Researcher: The target is an ankyrin repeat domain-containing protein from Actinomycetes.

Target sequence: MATPEKAMRPGTAAKRGTLNDLRKAVEDYPEVNWRSFLFWAIGNADPTSRVEIVNWMLDHGVDAAQTTHHGNLNALHVLFNQREHDYSMEAKVLLRLLEGGADINLKAQKWGGVPLLTLNNNLNIKDHDLKPFYDVIFSWPGIDWEAGAGKAFGKPVTLRQVVNLAENRRPEMCRRMHEYLDNGPSQRPDLL

Starting minibinder: MTLEELIKEAKELADKSNSYWYMYVEILVDPKDSGDVSSEDSKEELEEELEKIIEEMKEAMKQ

This is the structural model for those sequences.
Amino acid sequence: MATPEKAMRPGTAAKRGTLNDLRKAVEDYPEVNWRSFLFWAIGNADPTSRVEIVNWMLDHGVDAAQTTHHGNLNALHVLFNQREHDYSMEAKVLLRLLEGGADINLKAQKWGGVPLLTLNNNLNIKDHDLKPFYDVIFSWPGIDWEAGAGKAFGKPVTLRQVVNLAENRRPEMCRRMHEYLDNGPSQRPDLL
Amino acid sequence: MTLEELIKEAKELADKSNSYWYMYVEILVDPKDSGDVSSEDSKEELEEELEKIIEEMKEAMKQ
């Protein structure tokens, strides 16, 4: 006979568990609004579990376009703020979030910029690893490169200017931005 | 410290730190801010995580 242990709660499962942990938690705690934990799932420390859980949530109708109650953050801010990734598997999740209405131009309330500023400023992420994310991002129409991105040398700057200033650290992002500005969104490879 | 006190301290530290910690804390506390999650849902996870990140932010501020 198994020892009766308290089942992992839905929030904990989303943040630290596996998809199987989350499915059991949802069953064991039917009163908990597990849909409120999308952002915790995107923040799961294990990229494999992150991808499986987020895909499961999206399959079950969780709103990809939701924003935080404070701070005006969306799923793209959260994803781009993570320090560890499986870029190839997560690129499909990124596309699903965009197709589901997560606004790539949503400006955070504080420190604040659009999700691409979050990605640019994440020093744990190396430019040369980002190809699968870039393939999705730069295929997406309507990126607002003139979005406000804070200040440099006491003067307001735009996202475009920030990416240009970061060229030594992120030459591929900078190159793809210029291609986008000249020619519009690129064609996206098959993410299967 | 109470959960409310931990949230207050984490938000204050994150505001002084950087955009990474600001967004991390905002996402971490968002279910409580919404009222969509009861005070008991994931309370232990939230308290444990807040204590951890408060220590991390304080360490990063020591130069």
């Amino acid at each position: 006979m198994a020892t009766p242990e308290k089942a992992m709660r839905p929030g904990t499962a989303a943040k630290r568990g596996t998809l199987n942990d989350l499915r059991k938690a949802v069953e064991d705690y039917p009163e908990v609004n597990w849909r409120s934990f999308l952002f915790w799932a995107i923040g799961n420390a294990d990229p494999t579990s992150r991808v499986e859980i987020v895909n499961w949530m999206l399959d079950h109708g969780v709103d990809a376009a939701q924003t935080t109650h404070h701070g005006n953050l969306n799923a793209l801010h959260v994803l781009f703020n993570q320090r560890e990734h499986d870029y190839s598997m997560e690129a499909k999740v990124l596309l699903r979030l965009l197709e589901g209405g997560a606004d790539i131009n949503l400006k955070a309330q504080k420190w604040g910029g659009v999700p691409l500023l979050t990605l640019n400023n994440n020093l744990n992420i190396k430019d040369h690893d980002l190809k699968p994310f870039y393939d999705v991002i730069f295929s997406w129409p309507g990126i607002d490169w003139e979005a406000g991105a804070g200040k440099a040398f006491g003067k307001p700057v735009t996202l475009r200017q920030v990416v240009n200033l970061a060229e030594n650290r992120r030459p591929e992002m900078c190159r793809r931005m210029h291609e986008y500005l000249d020619n519009g969104p690129s064609q996206r490879p098959d993410l299967l | 410290m109470t959960l409310e006190e931990l949230i207050k301290e984490a938000k204050e530290l994150a505001d002084k730190s950087n955009s990474y910690w600001y967004m991390y804390v905002e996402i971490l506390v968002d279910p409580k801010d919404s009222g969509d999650v009861s005070s008991e849902d994931s309370k232990e996870e939230l308290e444990e995580e807040l204590e951890k990140i408060i220590e991390e932010m304080k360490e990063a501020m020591k130069q």

All structures and binding effects here are model predictions, and experiments might show otherwise.

The first step is D to H at position 30, in binder helix 2. D30 rests against target T68 and hydrogen-bonds to H69. What is the predicted verdict for binding?

Modeller: Unfavourable; binding goes down. H30 touches only target H70, so losing aspartate's hydrogen bonds probably goes uncompensated here. Only improvements are kept, so the starting design remains the template.

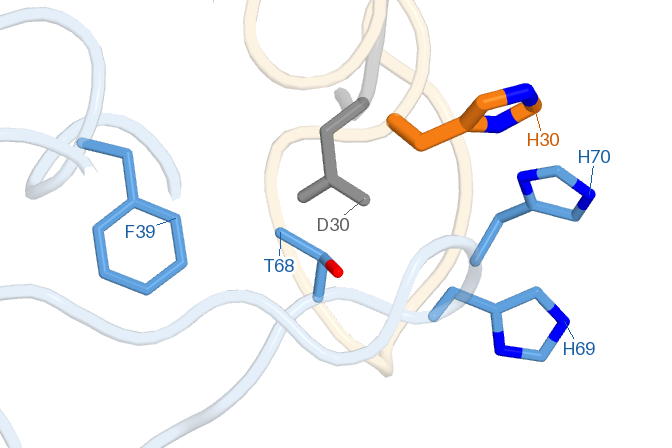
D to H at position 30 near target T68, H69 and H70, with the old side chain gray, the new orange and target residues blue. The close-ups each come from a single predicted structure, whose polar contacts are dashed; the description keeps to bonds found in a majority of the models.

Researcher: Next, in helix 2, come Y to E at position 20 and I to L at position 27. Y20 contacts target N81 and R83; I27 nestles against target F39, L73 and V78, with a backbone hydrogen bond to W40. What is the expected affinity change?

Modeller: A large decrease, with no reliable bound arrangement. Both edits disturb packing residues, and this step cannot separate their effects.

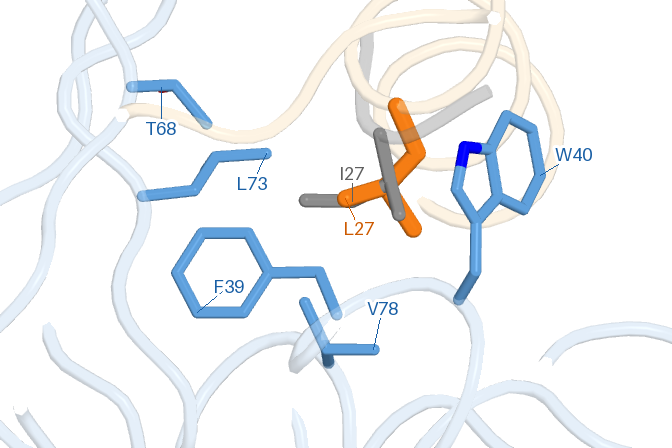
I to L at position 27 among target F39, W40, L73 and V78.

Researcher: How does E to S at position 48 change predicted affinity? E48, in helix 3, makes no lasting target contact.

Modeller: It probably leaves it unchanged. Serine makes none either, so little seems to be at stake.

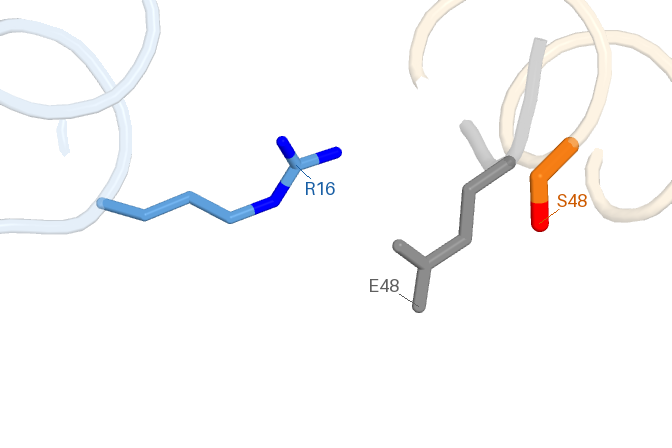
E to S at position 48 near target R16.

Researcher: Neighbouring E49 lies against target K15 and forms a salt bridge with R16. True or false: E to K at position 49 would cost predicted binding.

Modeller: True, and heavily. K49 has no stable contact, the binder shifts, and its Y20 leaves target N81. A positive charge facing two positive residues is probably repelled.

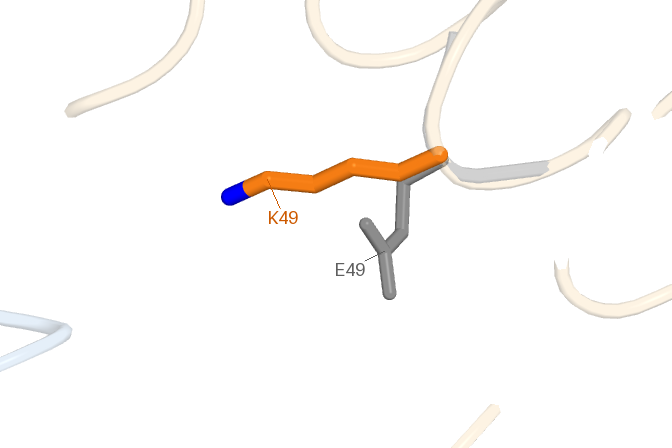
E to K at position 49, with the old binder overlaid on the new pose and no target residue near enough to draw.

Researcher: In helix 3, D41 pairs with target R9 and touches V32, while E45 pairs with R16 and touches K15 and W40. Do D to N at position 41 and E to G at position 45 together raise, lower or preserve predicted binding?

Modeller: They lower it sharply, leaving no convincing placement. Two negative charges facing a basic surface disappear, and glycine may weaken the helix; either edit could be responsible.

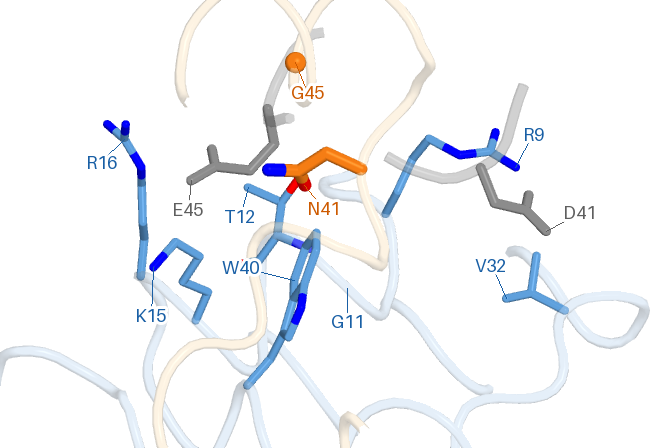
D to N at position 41 and E to G at position 45, overlaid on the earlier pose near target R9, K15, R16 and W40.

Researcher: What is the predicted verdict on I to L at position 27 alone, where isoleucine meets target F39, L73, V78 and W40?

Modeller: Strongly unfavourable. Leucine still touches F39, L73 and V78, but the binder moves, and its residues 27 and 28 both lose their backbone hydrogen bonds to target W40. Shape seems to matter beyond hydrophobicity: leucine branches farther from the backbone than isoleucine.

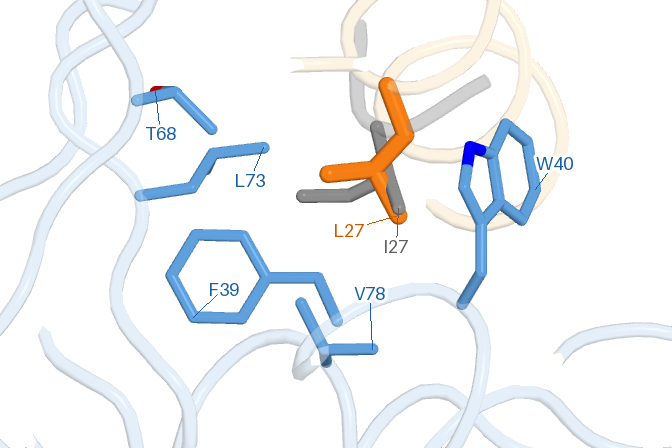
I to L at position 27 beside target F39, W40, L73 and V78.

Researcher: What affinity change is expected for L to N at position 28? L28, in helix 2, leans on target W40 and hydrogen-bonds to it through the backbone.

Modeller: A steep decrease, and no dependable pose emerges. Small, polar asparagine is probably a poor cover for the tryptophan ring.

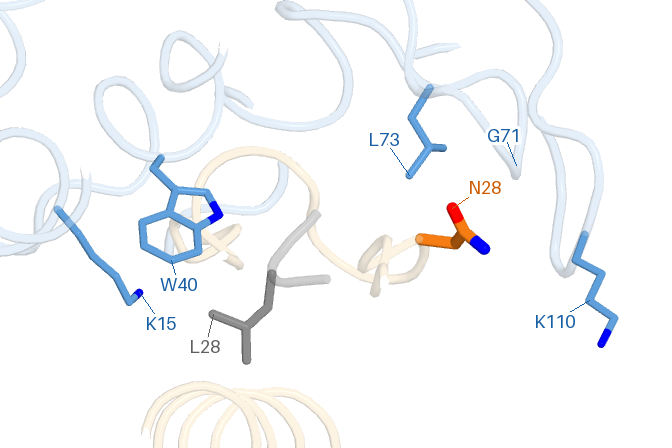
L to N at position 28, overlaid on the earlier pose near target K15 and W40.

Researcher: How do N to L at position 18 and D to Q at position 41 change predicted affinity? N18, in a loop, grazes target W111; D41 contacts target R9 and V32.

Modeller: They probably lower it greatly. L18 finds no partner, Q41 trades the R9 salt bridge for a backbone hydrogen bond, and the shifted binder's P31 leaves target F37 and W40. Lost charge may contribute, but neither edit is isolated.

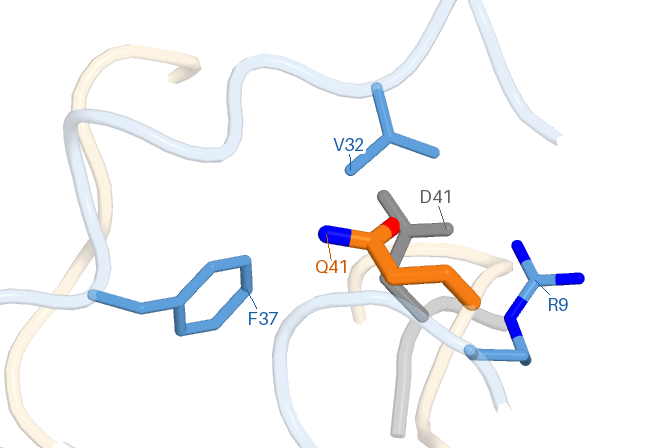
D to Q at position 41 near target R9, V32 and F37.

Researcher: Binder V37, in a loop, has no consistent target contact. True or false: V to I at position 37 would cost predicted binding.

Modeller: False; binding is retained. Isoleucine also stays clear of the target, and gains and losses elsewhere apparently balance. The template stands.

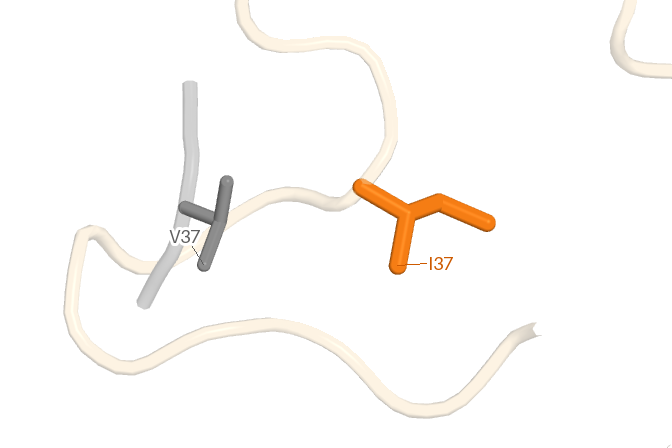
V to I at position 37, with the old binder overlaid on the new pose and no target residue near enough to draw.

Researcher: Does E to L at position 49, replacing the glutamate beside target K15 and R16, raise, lower or preserve predicted binding?

Modeller: It lowers it, though less than lysine does. Leucine only brushes K15 and cannot pair with R16. The order of negative, neutral, then positive suggests that charge governs this position.

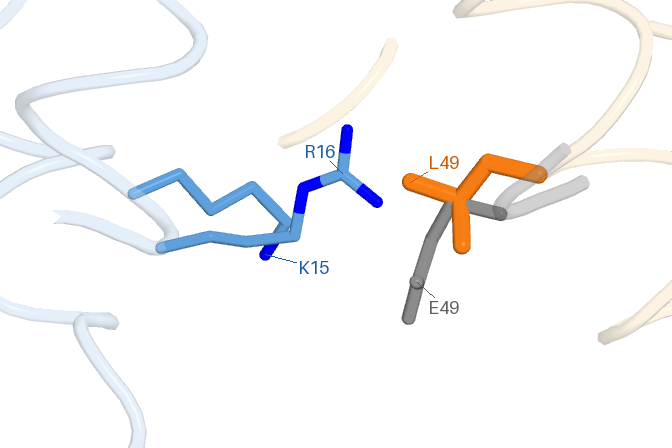
E to L at position 49 near target K15 and R16.

Researcher: What is the predicted verdict on N to H at position 18 with L to F at position 46? N18 skims target W111, and L46, in helix 3, has no regular target contact.

Modeller: Very unfavourable. H18 makes no lasting contact. F46 reaches target F37 and W40, but the binder shifts and its D41 loses target R9. The bulky ring may displace it, though the loop edit could also matter.

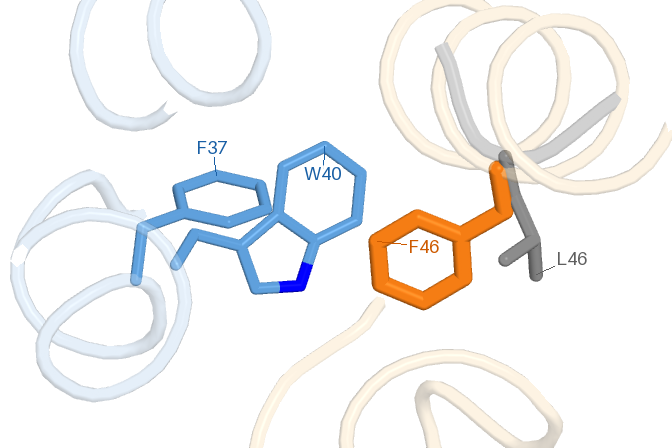
L to F at position 46 near target F37 and W40, with the old binder overlaid on the new pose.

Researcher: What affinity change is expected from N to K at position 18 with E to N at position 45? N18 lies at the edge of target W111; E45 contacts target K15, R16 and W40.

Modeller: A large decrease. K18 still only grazes W111, while N45, in an altered pose, touches target R9 and hydrogen-bonds to T12. Together the edits add positive charge, which probably suits this target poorly.

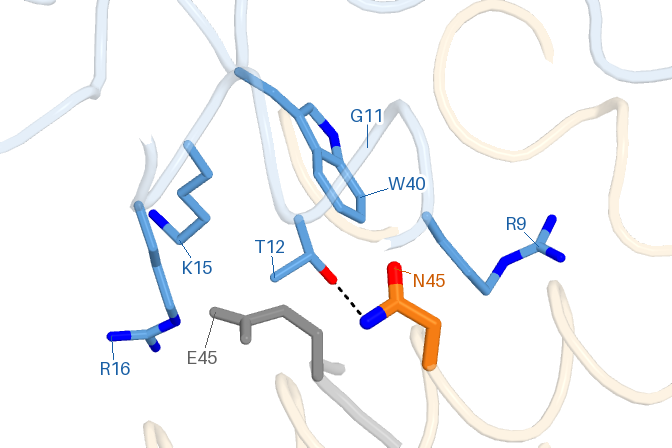
E to N at position 45 near target R9, T12, K15, R16 and W40.

Researcher: How does S to Q at position 19 change predicted affinity? S19, in helix 2, touches target W111.

Modeller: It probably raises it. Glutamine keeps W111, adds target G112 and T118, and hydrogen-bonds to N121 and the T118 backbone. Its longer side chain seems to reach polar partners that serine cannot. This becomes the template.

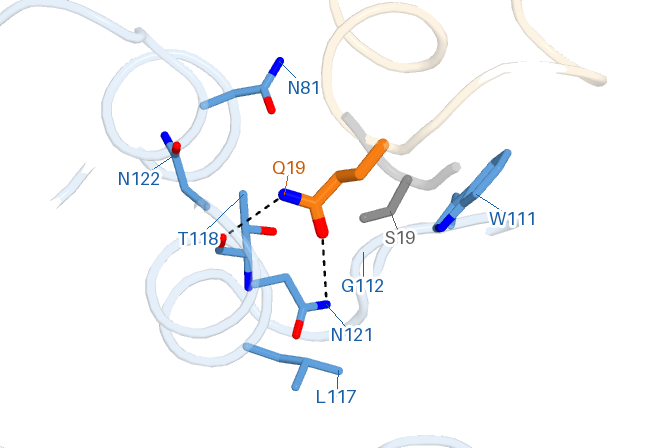
S to Q at position 19 among target W111, G112, T118 and N121.

Researcher: S42, in helix 3, now just brushes target V32. True or false: S to Y at position 42 would cost predicted binding.

Modeller: False; binding holds about level. Tyrosine contacts target R9, G11, F37 and W40 and hydrogen-bonds to the G11 backbone. Binder D41 loses a salt bridge with target K6, perhaps offsetting that, and the edit is dropped.

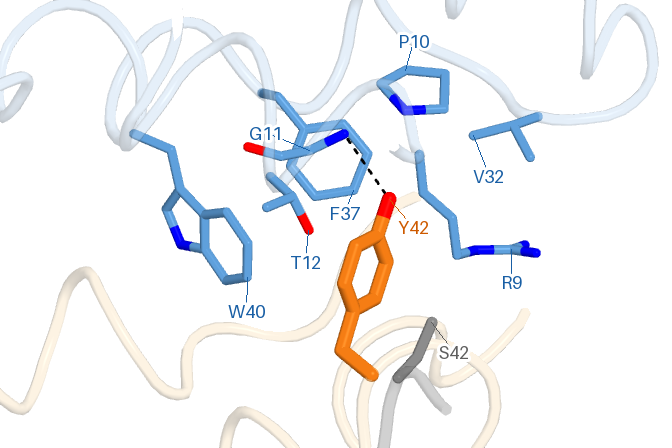
S to Y at position 42 near target R9, G11, F37 and W40, with the old binder overlaid on the new pose.

Researcher: Do D to H at position 30 and K to I at position 52 together raise, lower or preserve predicted binding? D30 contacts target T68, H69 and H70; K52, in helix 3, sits near the similarly charged target R16.

Modeller: They raise it, and both join Q19 in the template. H30 now lies against target F39 and T68 and hydrogen-bonds to Q66. I52 makes only glancing contact with R16, probably relieving repulsion. Histidine alone fares worse on the starting design, and isoleucine has no separate test, so the credit stays with the pair.

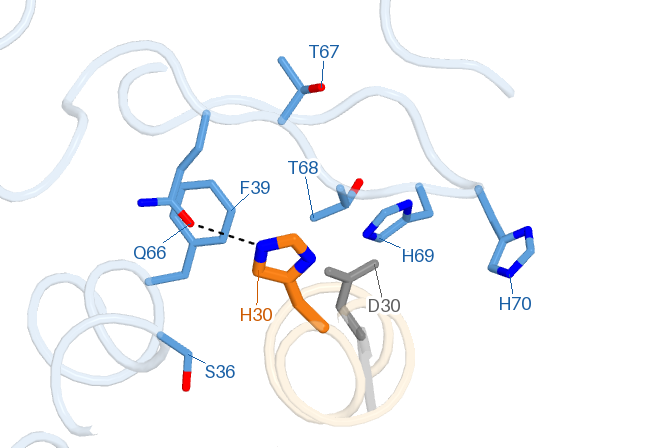
D to H at position 30 near target F39, Q66, T68 and H69.

Researcher: What is the predicted verdict on S to T at position 34? S34, in helix 2, lightly touches target H69.

Modeller: Neutral; binding is flat. Threonine loses that faint contact, which probably contributes little. The template stays.

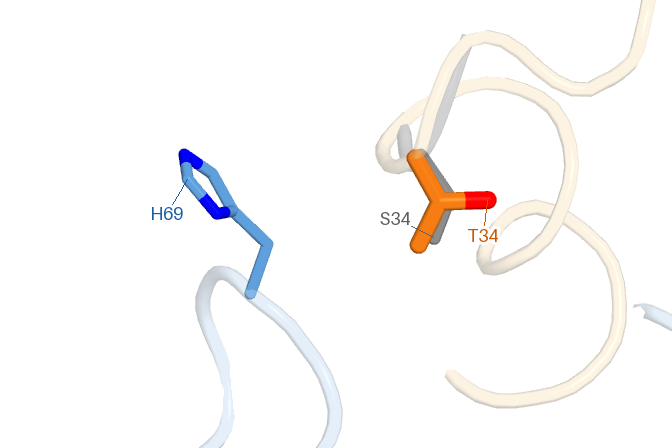
S to T at position 34 near target H69.

Researcher: What affinity change is expected for E to V at position 26 with I to V at position 27? In helix 2, E26 hydrogen-bonds to the target G71 backbone and touches L73; I27 contacts target F39, V78 and W40.

Modeller: None to speak of, so neither is kept. V26 rests on target T68 and L73, and V27 preserves isoleucine's contacts, including the W40 hydrogen bond. Valine shares isoleucine's branching next to the backbone, which may explain why it is tolerated.

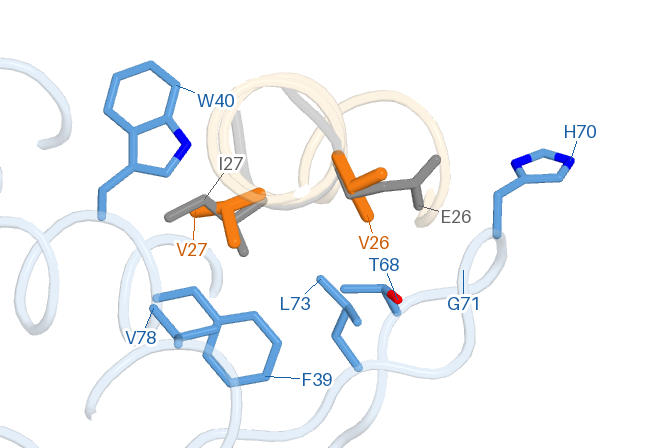
E to V at position 26 and I to V at position 27 near target F39, W40, T68, L73 and V78.

Researcher: How do K to L at position 16 and S to T at position 34 change predicted affinity? K16, in helix 1, has no persistent target contact; S34 grazes target H69.

Modeller: They probably lower it substantially. Neither new residue holds a target contact. Since T34 alone is neutral, suspicion falls on L16 or the combination, but the contacts offer no clear explanation.

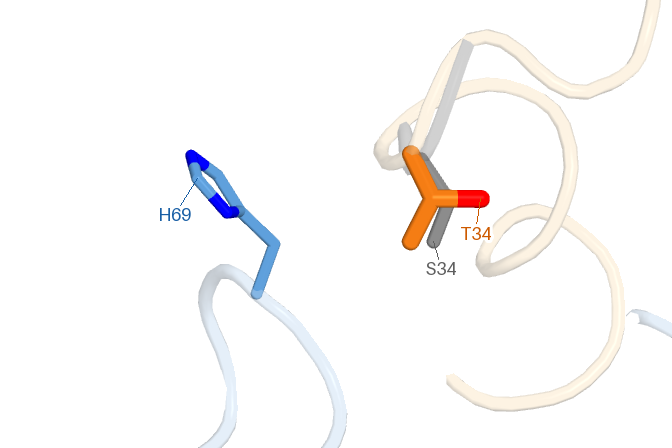
S to T at position 34 beside target H69.

Researcher: Which design is best overall?

Modeller: The template carrying Q19, H30 and I52. It is predicted to bind far better than the start, with a confidently modelled interface.

Final sequence: MTLEELIKEAKELADKSNQYWYMYVEILVHPKDSGDVSSEDSKEELEEELEIIIEEMKEAMKQ

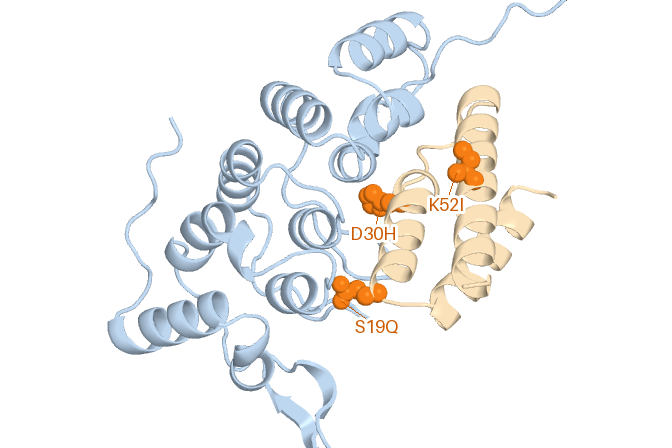
The final complex, with the target pale blue, the binder pale orange and side chains that differ from the start as orange spheres.

Researcher: What does this target want from a binder?

Modeller: The predictions favour a hydrophobic centre on helix 2: isoleucine, or perhaps valine, at 27 against target F39 and V78, and leucine at 28 against W40. Binder Y20, Y22, M23 and P31 extend that surface. A long polar residue at 19 reaches target T118 and N121, while histidine at 30 is favoured only in the design that also has Q19 and I52.

Helix 3 faces target K6, R9, K15 and R16 and appears to need negative charge, most clearly at 49 and, from paired edits, at 41 and 45. The predictions argue against lysine or leucine at 49, leucine at 27 and asparagine at 28. Extra contacts alone, as with tyrosine at 42, need not improve predicted binding.